User: The target is an NADPH-dependent FMN reductase-like domain-containing protein: MSVRILALVGSLRTGSHNRQLAEAAVKLAPEGAEVDLYEGLADVPFYNEDLDVEGSVPEAAAKLRAAAQAADAFLLFSPEYNGTIPAVLKNAIDWLSRPYGAGAFGGKPVAVIGTAFGQYGGVWAQDDTRKAVGIAGGKVVEDIKLSIPGSVTRFAETHPVDDAEVAAQLTEVVARLHGNVGAAA

The starting minibinder is: SSEEEALLAELIQTMKDEFEIMSKVFKKKIKEAKNAGDKKEFKAAKSTLKESQILYKEFLAVLNAGEMDVKKARLFVLQLDNIVNAHI

Folding the sequences together gives this model.
């Protein structure tokens, strides 16, 4: 029975480097793990408690919640916008944090990784993302971290799946996240 | 303190290094987009380079005035990162 990992990408730009990392993770998933790249984040309305009414939740938010409920673990790809979490990713976290006590993160393992132009690889945005997801009910796997700096040059002509070092790092991230599902105490 | 002075020097150097790197890459992106007839990428890459150049002039003005500190230097680096990250 395969472990289902839901991948949420915090950038919407076609061909973004963080989307490319997620594409590589999908391809590099080991036997027994499936990484699902979620495609609908742009359609999710801003979290609004007036919209979050049982039986009336907007279709895009309900679909996101359903995909997350079906997942065994989460892999979040967080670029750095204004030094912190991109709005689209934060909005997804807000919807997945509710209903209280029954949110889709549900104590499931969450790893946060990413890439950025700067020498710090987006680490501050990723740290903020870990904080937000932890409060939202996810079980952040703190020793799974990957912040890839210098994305502009590193991925200019090479997809992450074809970067031997990054591919090895992504393979280990997915394998370790897989190992945290149900088997880890 | 010597720790604060070292951090300031590091941030100043980071800003200079990152601007040099992004300038070279984006000049190449602009040239490639023009040759490929990719009008959308041409405009985006040009805008990113122009914004970064404006920011870098501001950085140099503060640095040359002797007014740079850790808080300002960190903000300049974050602002440059933000300009470039939006494109990638």

Where do they meet?

Advisor: The binder's first and third helices and terminal Ile88 gather around target Phe117, at a site made largely of loops. Binder Asn82 and Asn85 hydrogen-bond to the target backbone, while salt bridges reach target Arg13 and Glu157. All structures and outcomes here come from computational prediction, with nothing measured in an assay.

User: What does changing binder alanine 44 to isoleucine do? It has no stable target contact.

Advisor: Predicted affinity is essentially unchanged. Isoleucine, on the second helix, doesn't engage the target either.

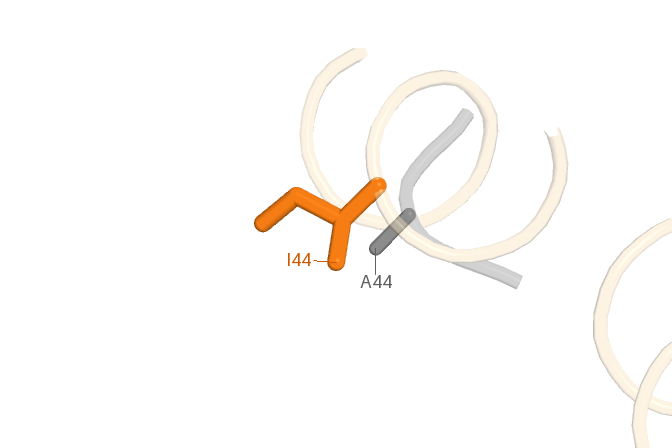
Alanine 44 to isoleucine, old side chain gray and new orange; target residues, otherwise blue, are too distant to appear. In every panel, a dashed line is a polar contact in that particular model; the text counts only contacts that most of the models share.

User: And asparagine 82 to isoleucine? It rests against target Asn82, hydrogen-bonding to its backbone and side chain.

Advisor: This mutant ranks worse and has no reliable placement. Isoleucine's side chain cannot form those bonds, which is the likely cost.

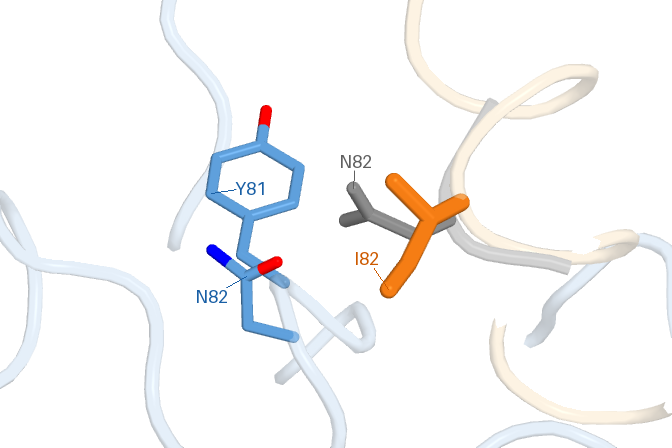
Asparagine 82 to isoleucine, with target Tyr81 and Asn82.

User: Isoleucine 88 to threonine? It lies against target His17, Phe117 and Val152, and bonds backbone to backbone with His17.

Advisor: The ranking holds steady. Threonine only grazes the target, so that packing seems dispensable in this design.

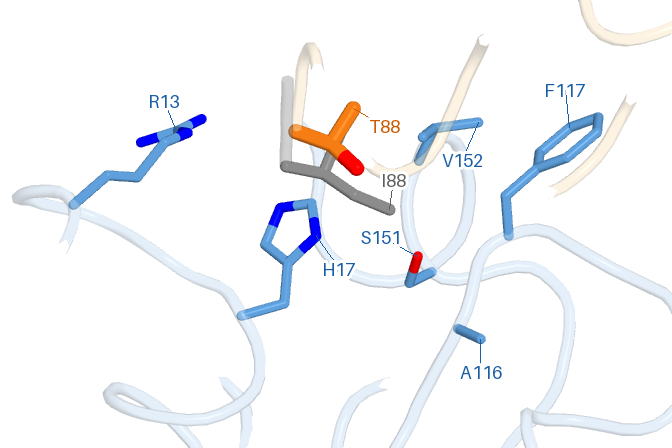
Isoleucine 88 to threonine, with target His17, Phe117 and Val152.

User: Aspartate 17 to glutamate, on the first helix? It has no lasting target partner.

Advisor: Predicted affinity stays level. The longer acid finds no partner either.

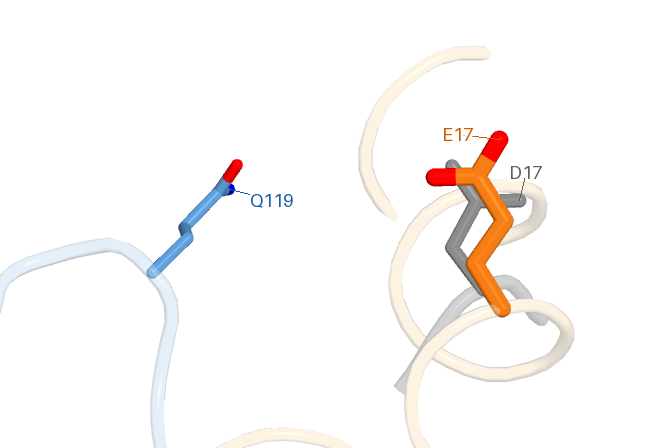
Aspartate 17 to glutamate, with target Gln119.

User: What about glutamate 41 to isoleucine, arginine 74 to lysine and leucine 78 to serine together? Glu41 pairs with target Arg13, Arg74 has no steady contact, and Leu78 touches target Trp124.

Advisor: The mutant ranks about the same. Both salt bridges disappear, but Lys74 meets target Trp124 as Ser78 recedes, and the first helix gains target Tyr120. Gains and losses may cancel.

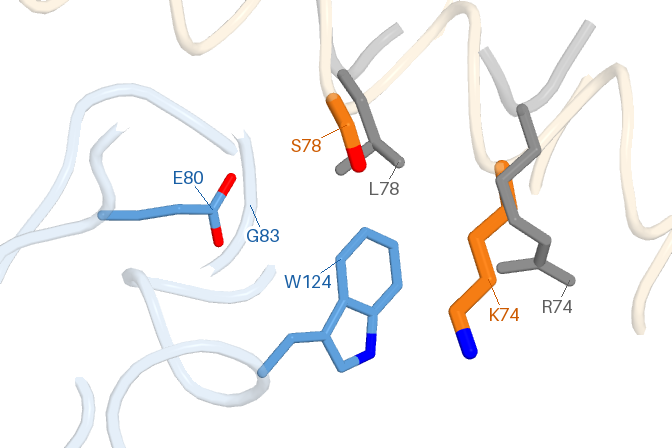
Leucine 78 to serine and arginine 74 to lysine, with target Glu80, Gly83 and Trp124.

User: Isoleucine 88 to valine, shortening the side chain against target His17, Phe117 and Val152?

Advisor: There is no real change in rank. Valine keeps target Val152 and its backbone bonds to target Arg13, perhaps compensating for lost packing.

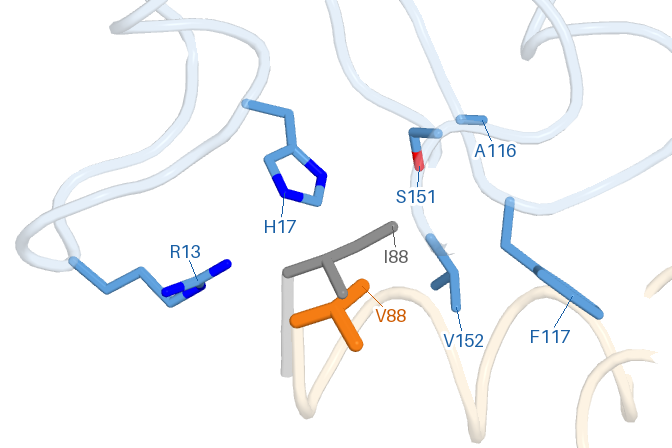
Isoleucine 88 to valine, with target Arg13, His17 and Val152.

User: And the same isoleucine 88 to histidine?

Advisor: Predicted affinity is again similar, so the start remains the running best. Histidine makes no lasting contact, though new first-helix contacts with target Tyr120 may offset that.

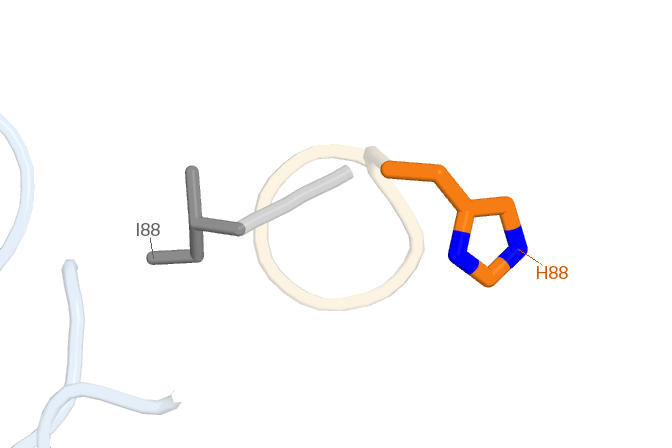
Isoleucine 88 to histidine, with the old binder overlaid on the new pose and no target residue near enough to draw.

User: Alanine 86 to phenylalanine? It sits late in the third helix, just brushing target Arg13.

Advisor: Predicted affinity increases greatly, and this becomes the running best. The ring settles against target Tyr81 and Asn82, probably covering surface that alanine cannot reach. Elsewhere, contacts with target Gln119 go, as does the close approach of binder Asp81 to the similarly charged target Glu80.

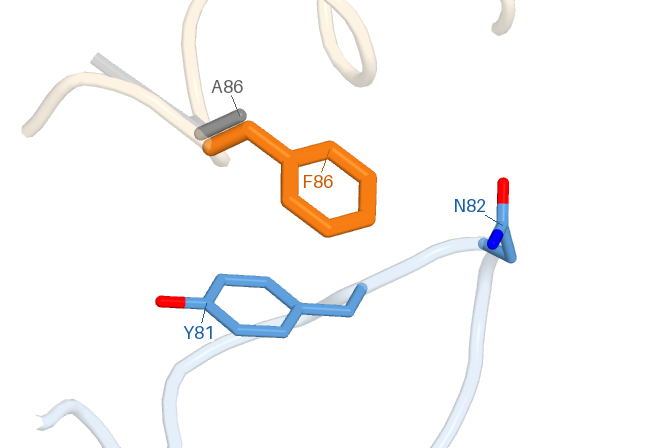
Alanine 86 to phenylalanine, with target Tyr81 and Asn82.

User: With Phe86 carried forward, what about asparagine 82 to leucine, at the hydrogen bonds to target Asn82?

Advisor: It ranks far worse. Leucine contacts target Tyr81 and Asn82 but forms neither bond. Like isoleucine here, it suggests that nonpolar packing cannot substitute for the amide.

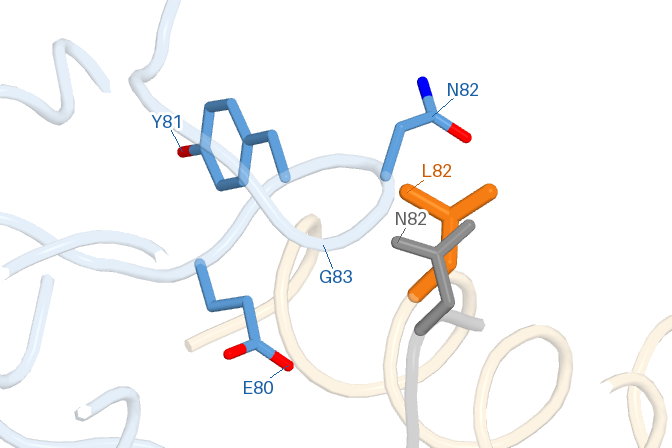
Asparagine 82 to leucine, with target Glu80, Tyr81, Asn82 and Gly83.

User: Phenylalanine 86 to leucine, histidine 87 to tyrosine and isoleucine 88 to leucine? Phe86 meets target Tyr81 and Asn82, His87 grazes target Arg13, and Ile88 now touches target His17, Ala116 and Phe117.

Advisor: Predicted affinity decreases sharply. Leu86 keeps only target Tyr81, Tyr87 engages target Arg13, and Leu88 still packs but loses the backbone bond to target His17. Losing the ring at 86 may matter, but no replacement is isolated.

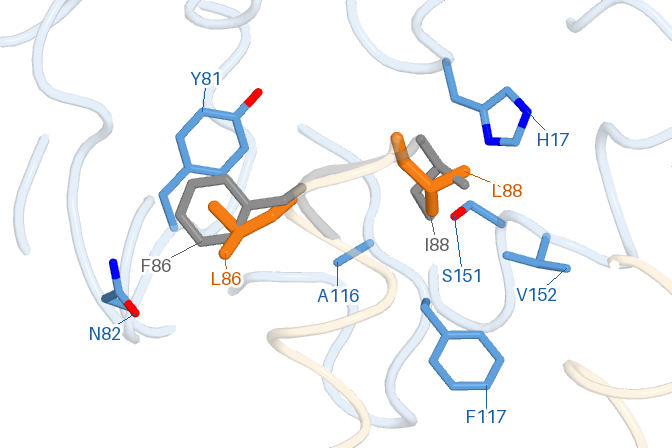
Isoleucine 88 to leucine and phenylalanine 86 to leucine, with target His17, Tyr81, Asn82 and Phe117.

User: Valine 84 to alanine? It leans on target Phe117.

Advisor: The mutant ranks worse. Alanine still touches that ring, but presumably buries less of it.

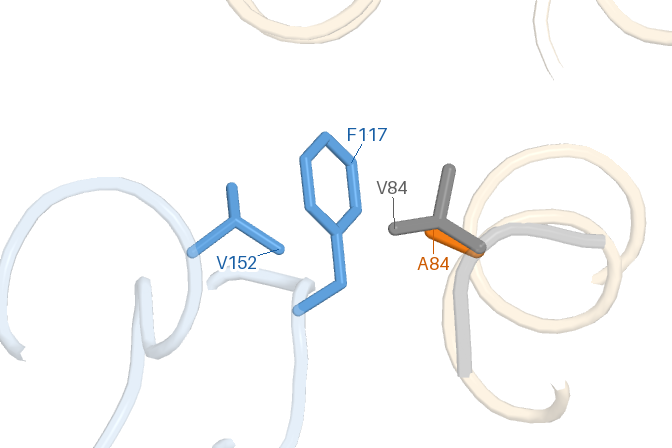
Valine 84 to alanine, with target Phe117 and Val152.

User: Glutamate 18 to valine, asparagine 82 to isoleucine and phenylalanine 86 to lysine? Glu18 touches target Phe117, while the other two hold the target's Tyr81–Asn82 loop.

Advisor: A large decrease in predicted affinity follows, with no trustworthy pose to inspect. Ile82 ranks worse alone in the starting design, and losing Phe86 plausibly adds to that, but their shares are unknown.

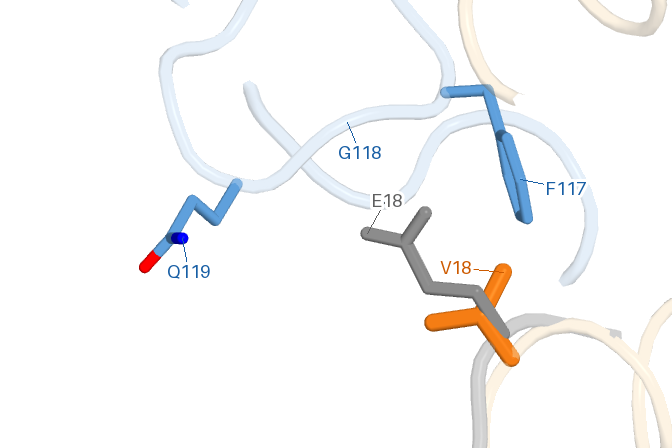
Glutamate 18 to valine, overlaid on the earlier design's pose, with target Phe117, Gly118 and Gln119.

User: Aspartate 81 to asparagine, asparagine 85 to methionine and phenylalanine 86 to arginine? Asp81 skims target Phe117 and Gly118, Asn85 bonds to the backbone of target Glu80 and Phe117, and Phe86 covers target Tyr81 and Asn82.

Advisor: This ranks far worse. The binder shifts: Asn81 touches only lightly, Met85 lies against target Tyr81, and Arg86 has no stable partner. The backbone bonds from binder positions 82 and 85 vanish, along with both salt bridges. Together, the replacements probably remove anchors that position the third helix.

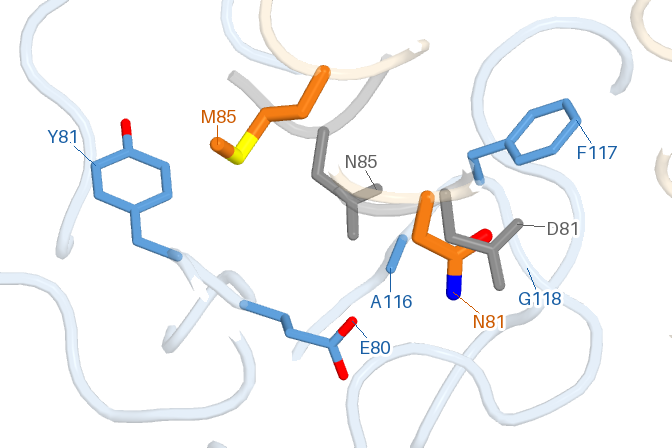
Asparagine 85 to methionine and aspartate 81 to asparagine, with target Glu80, Tyr81 and Phe117.

User: Valine 25 to lysine, valine 84 to tyrosine and isoleucine 88 to leucine? Val25 touches target Val152, Val84 target Phe117, and Ile88 target His17, Ala116 and Phe117.

Advisor: Predicted affinity decreases steeply, and the binder's placement is uncertain. Added charge and bulk may disrupt this hydrophobic patch, though no single replacement can be blamed.

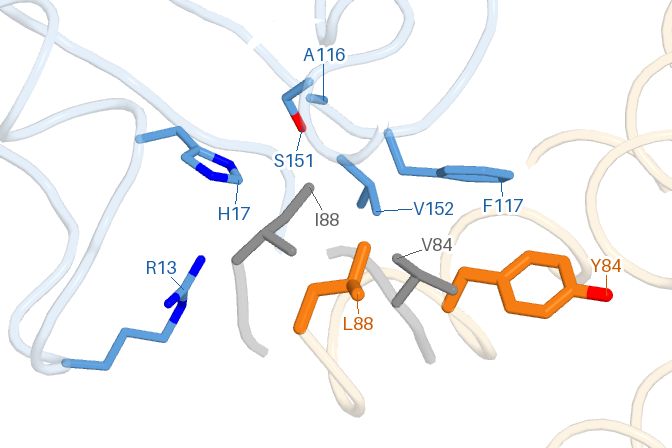
Isoleucine 88 to leucine and valine 84 to tyrosine, with target His17, Phe117 and Val152.

User: Isoleucine 88 to glycine, from that same seat against target His17, Ala116 and Phe117?

Advisor: It ranks far worse than the running best. Glycine only skims target Arg13, Ser16 and His17. Having no side chain may leave the terminus too flexible. Alternatively, Ile88 may matter more alongside Phe86, which the mutants with neutral replacements here all lack.

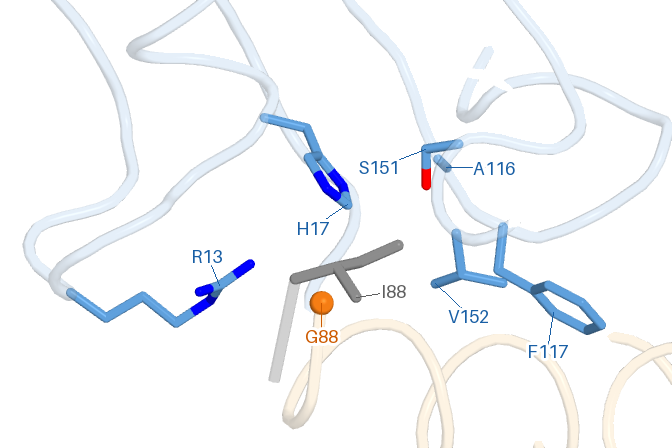
Isoleucine 88 to glycine, with target Arg13, His17, Ala116 and Phe117.

User: Aspartate 81 to glutamate? It only just reaches target Phe117 and Gly118.

Advisor: Predicted affinity increases, and Glu81 joins Phe86 in the running best. It now rests against target Gly118. Since the charge is unchanged, extra reach is the likely benefit.

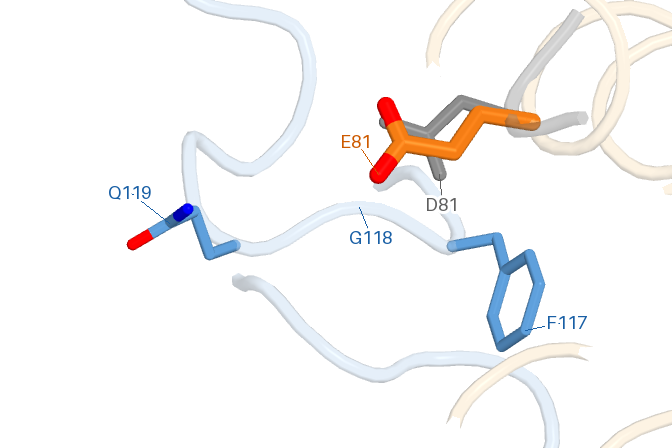
Aspartate 81 to glutamate, with target Phe117, Gly118 and Gln119.

User: Isoleucine 21 to alanine, glutamate 32 to arginine and leucine 78 to phenylalanine? Ile21 brushes target Phe117 and Thr153, Glu32 sits near target Glu157, and Leu78 now lacks a stable contact.

Advisor: The mutant ranks better, and all three replacements are kept. Arg32 forms a salt bridge with target Glu157, Ala21 grazes target Thr153, and Phe78 finds no partner. Binder Val25 gains target Thr153 and Ala156. Turning repulsion into attraction is a plausible cause, as is a closer fit of the first helix, but neither is tested alone.

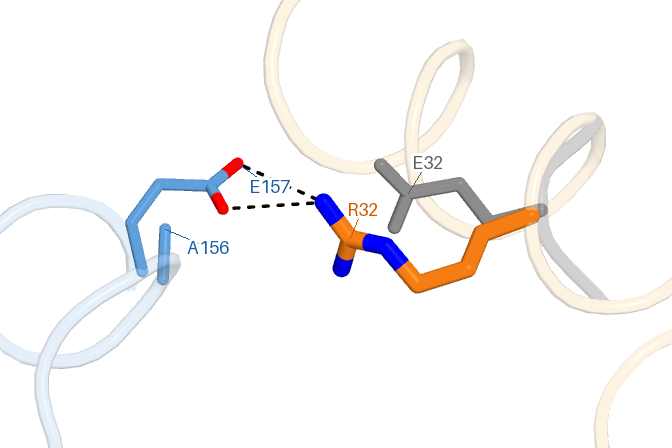
Glutamate 32 to arginine, with target Ala156 and Glu157.

User: Which design is best overall?

Advisor: The one carrying Ala21, Arg32, Phe78, Glu81 and Phe86, which ranks far better than the start and has a confidently predicted interface: SSEEEALLAELIQTMKDEFEAMSKVFKKKIKRAKNAGDKKEFKAAKSTLKESQILYKEFLAVLNAGEMDVKKARLFVFQLENIVNFHI

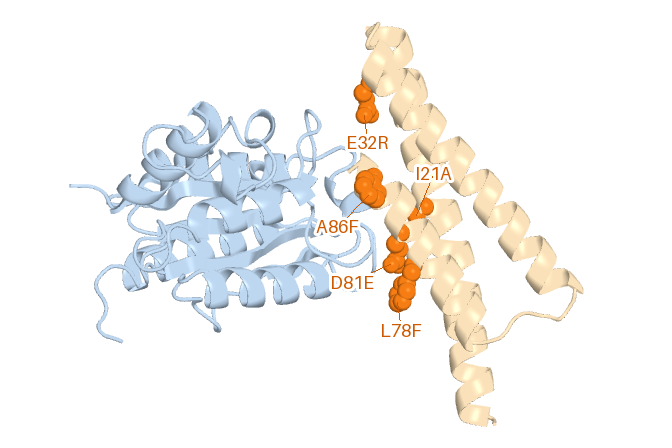
The final complex, target pale blue and binder pale orange, with side chains that differ from the start as orange spheres.

User: What does this target want from a binder?

Advisor: The predictions favor a third helix that combines packing with hydrogen bonds to the target's loops. That means phenylalanine at 86 against target Tyr81 and Asn82, asparagine at 82, valine at 84 on target Phe117, and glutamate at 81 reaching target Gly118. Isoleucine at 88 is worth keeping alongside Phe86.

With support only from combined replacements, they also favor asparagine at 85 for its backbone bonds, a compact hydrophobic residue at 25 beside target Val152, and a positive charge at 32 facing target Glu157.

They disfavor aliphatic side chains at 82, alanine at 84 and glycine at 88. Every combination that gives up Phe86 also ranks far worse, as does the one that brings charge and bulk to the patch around target Phe117 and Val152.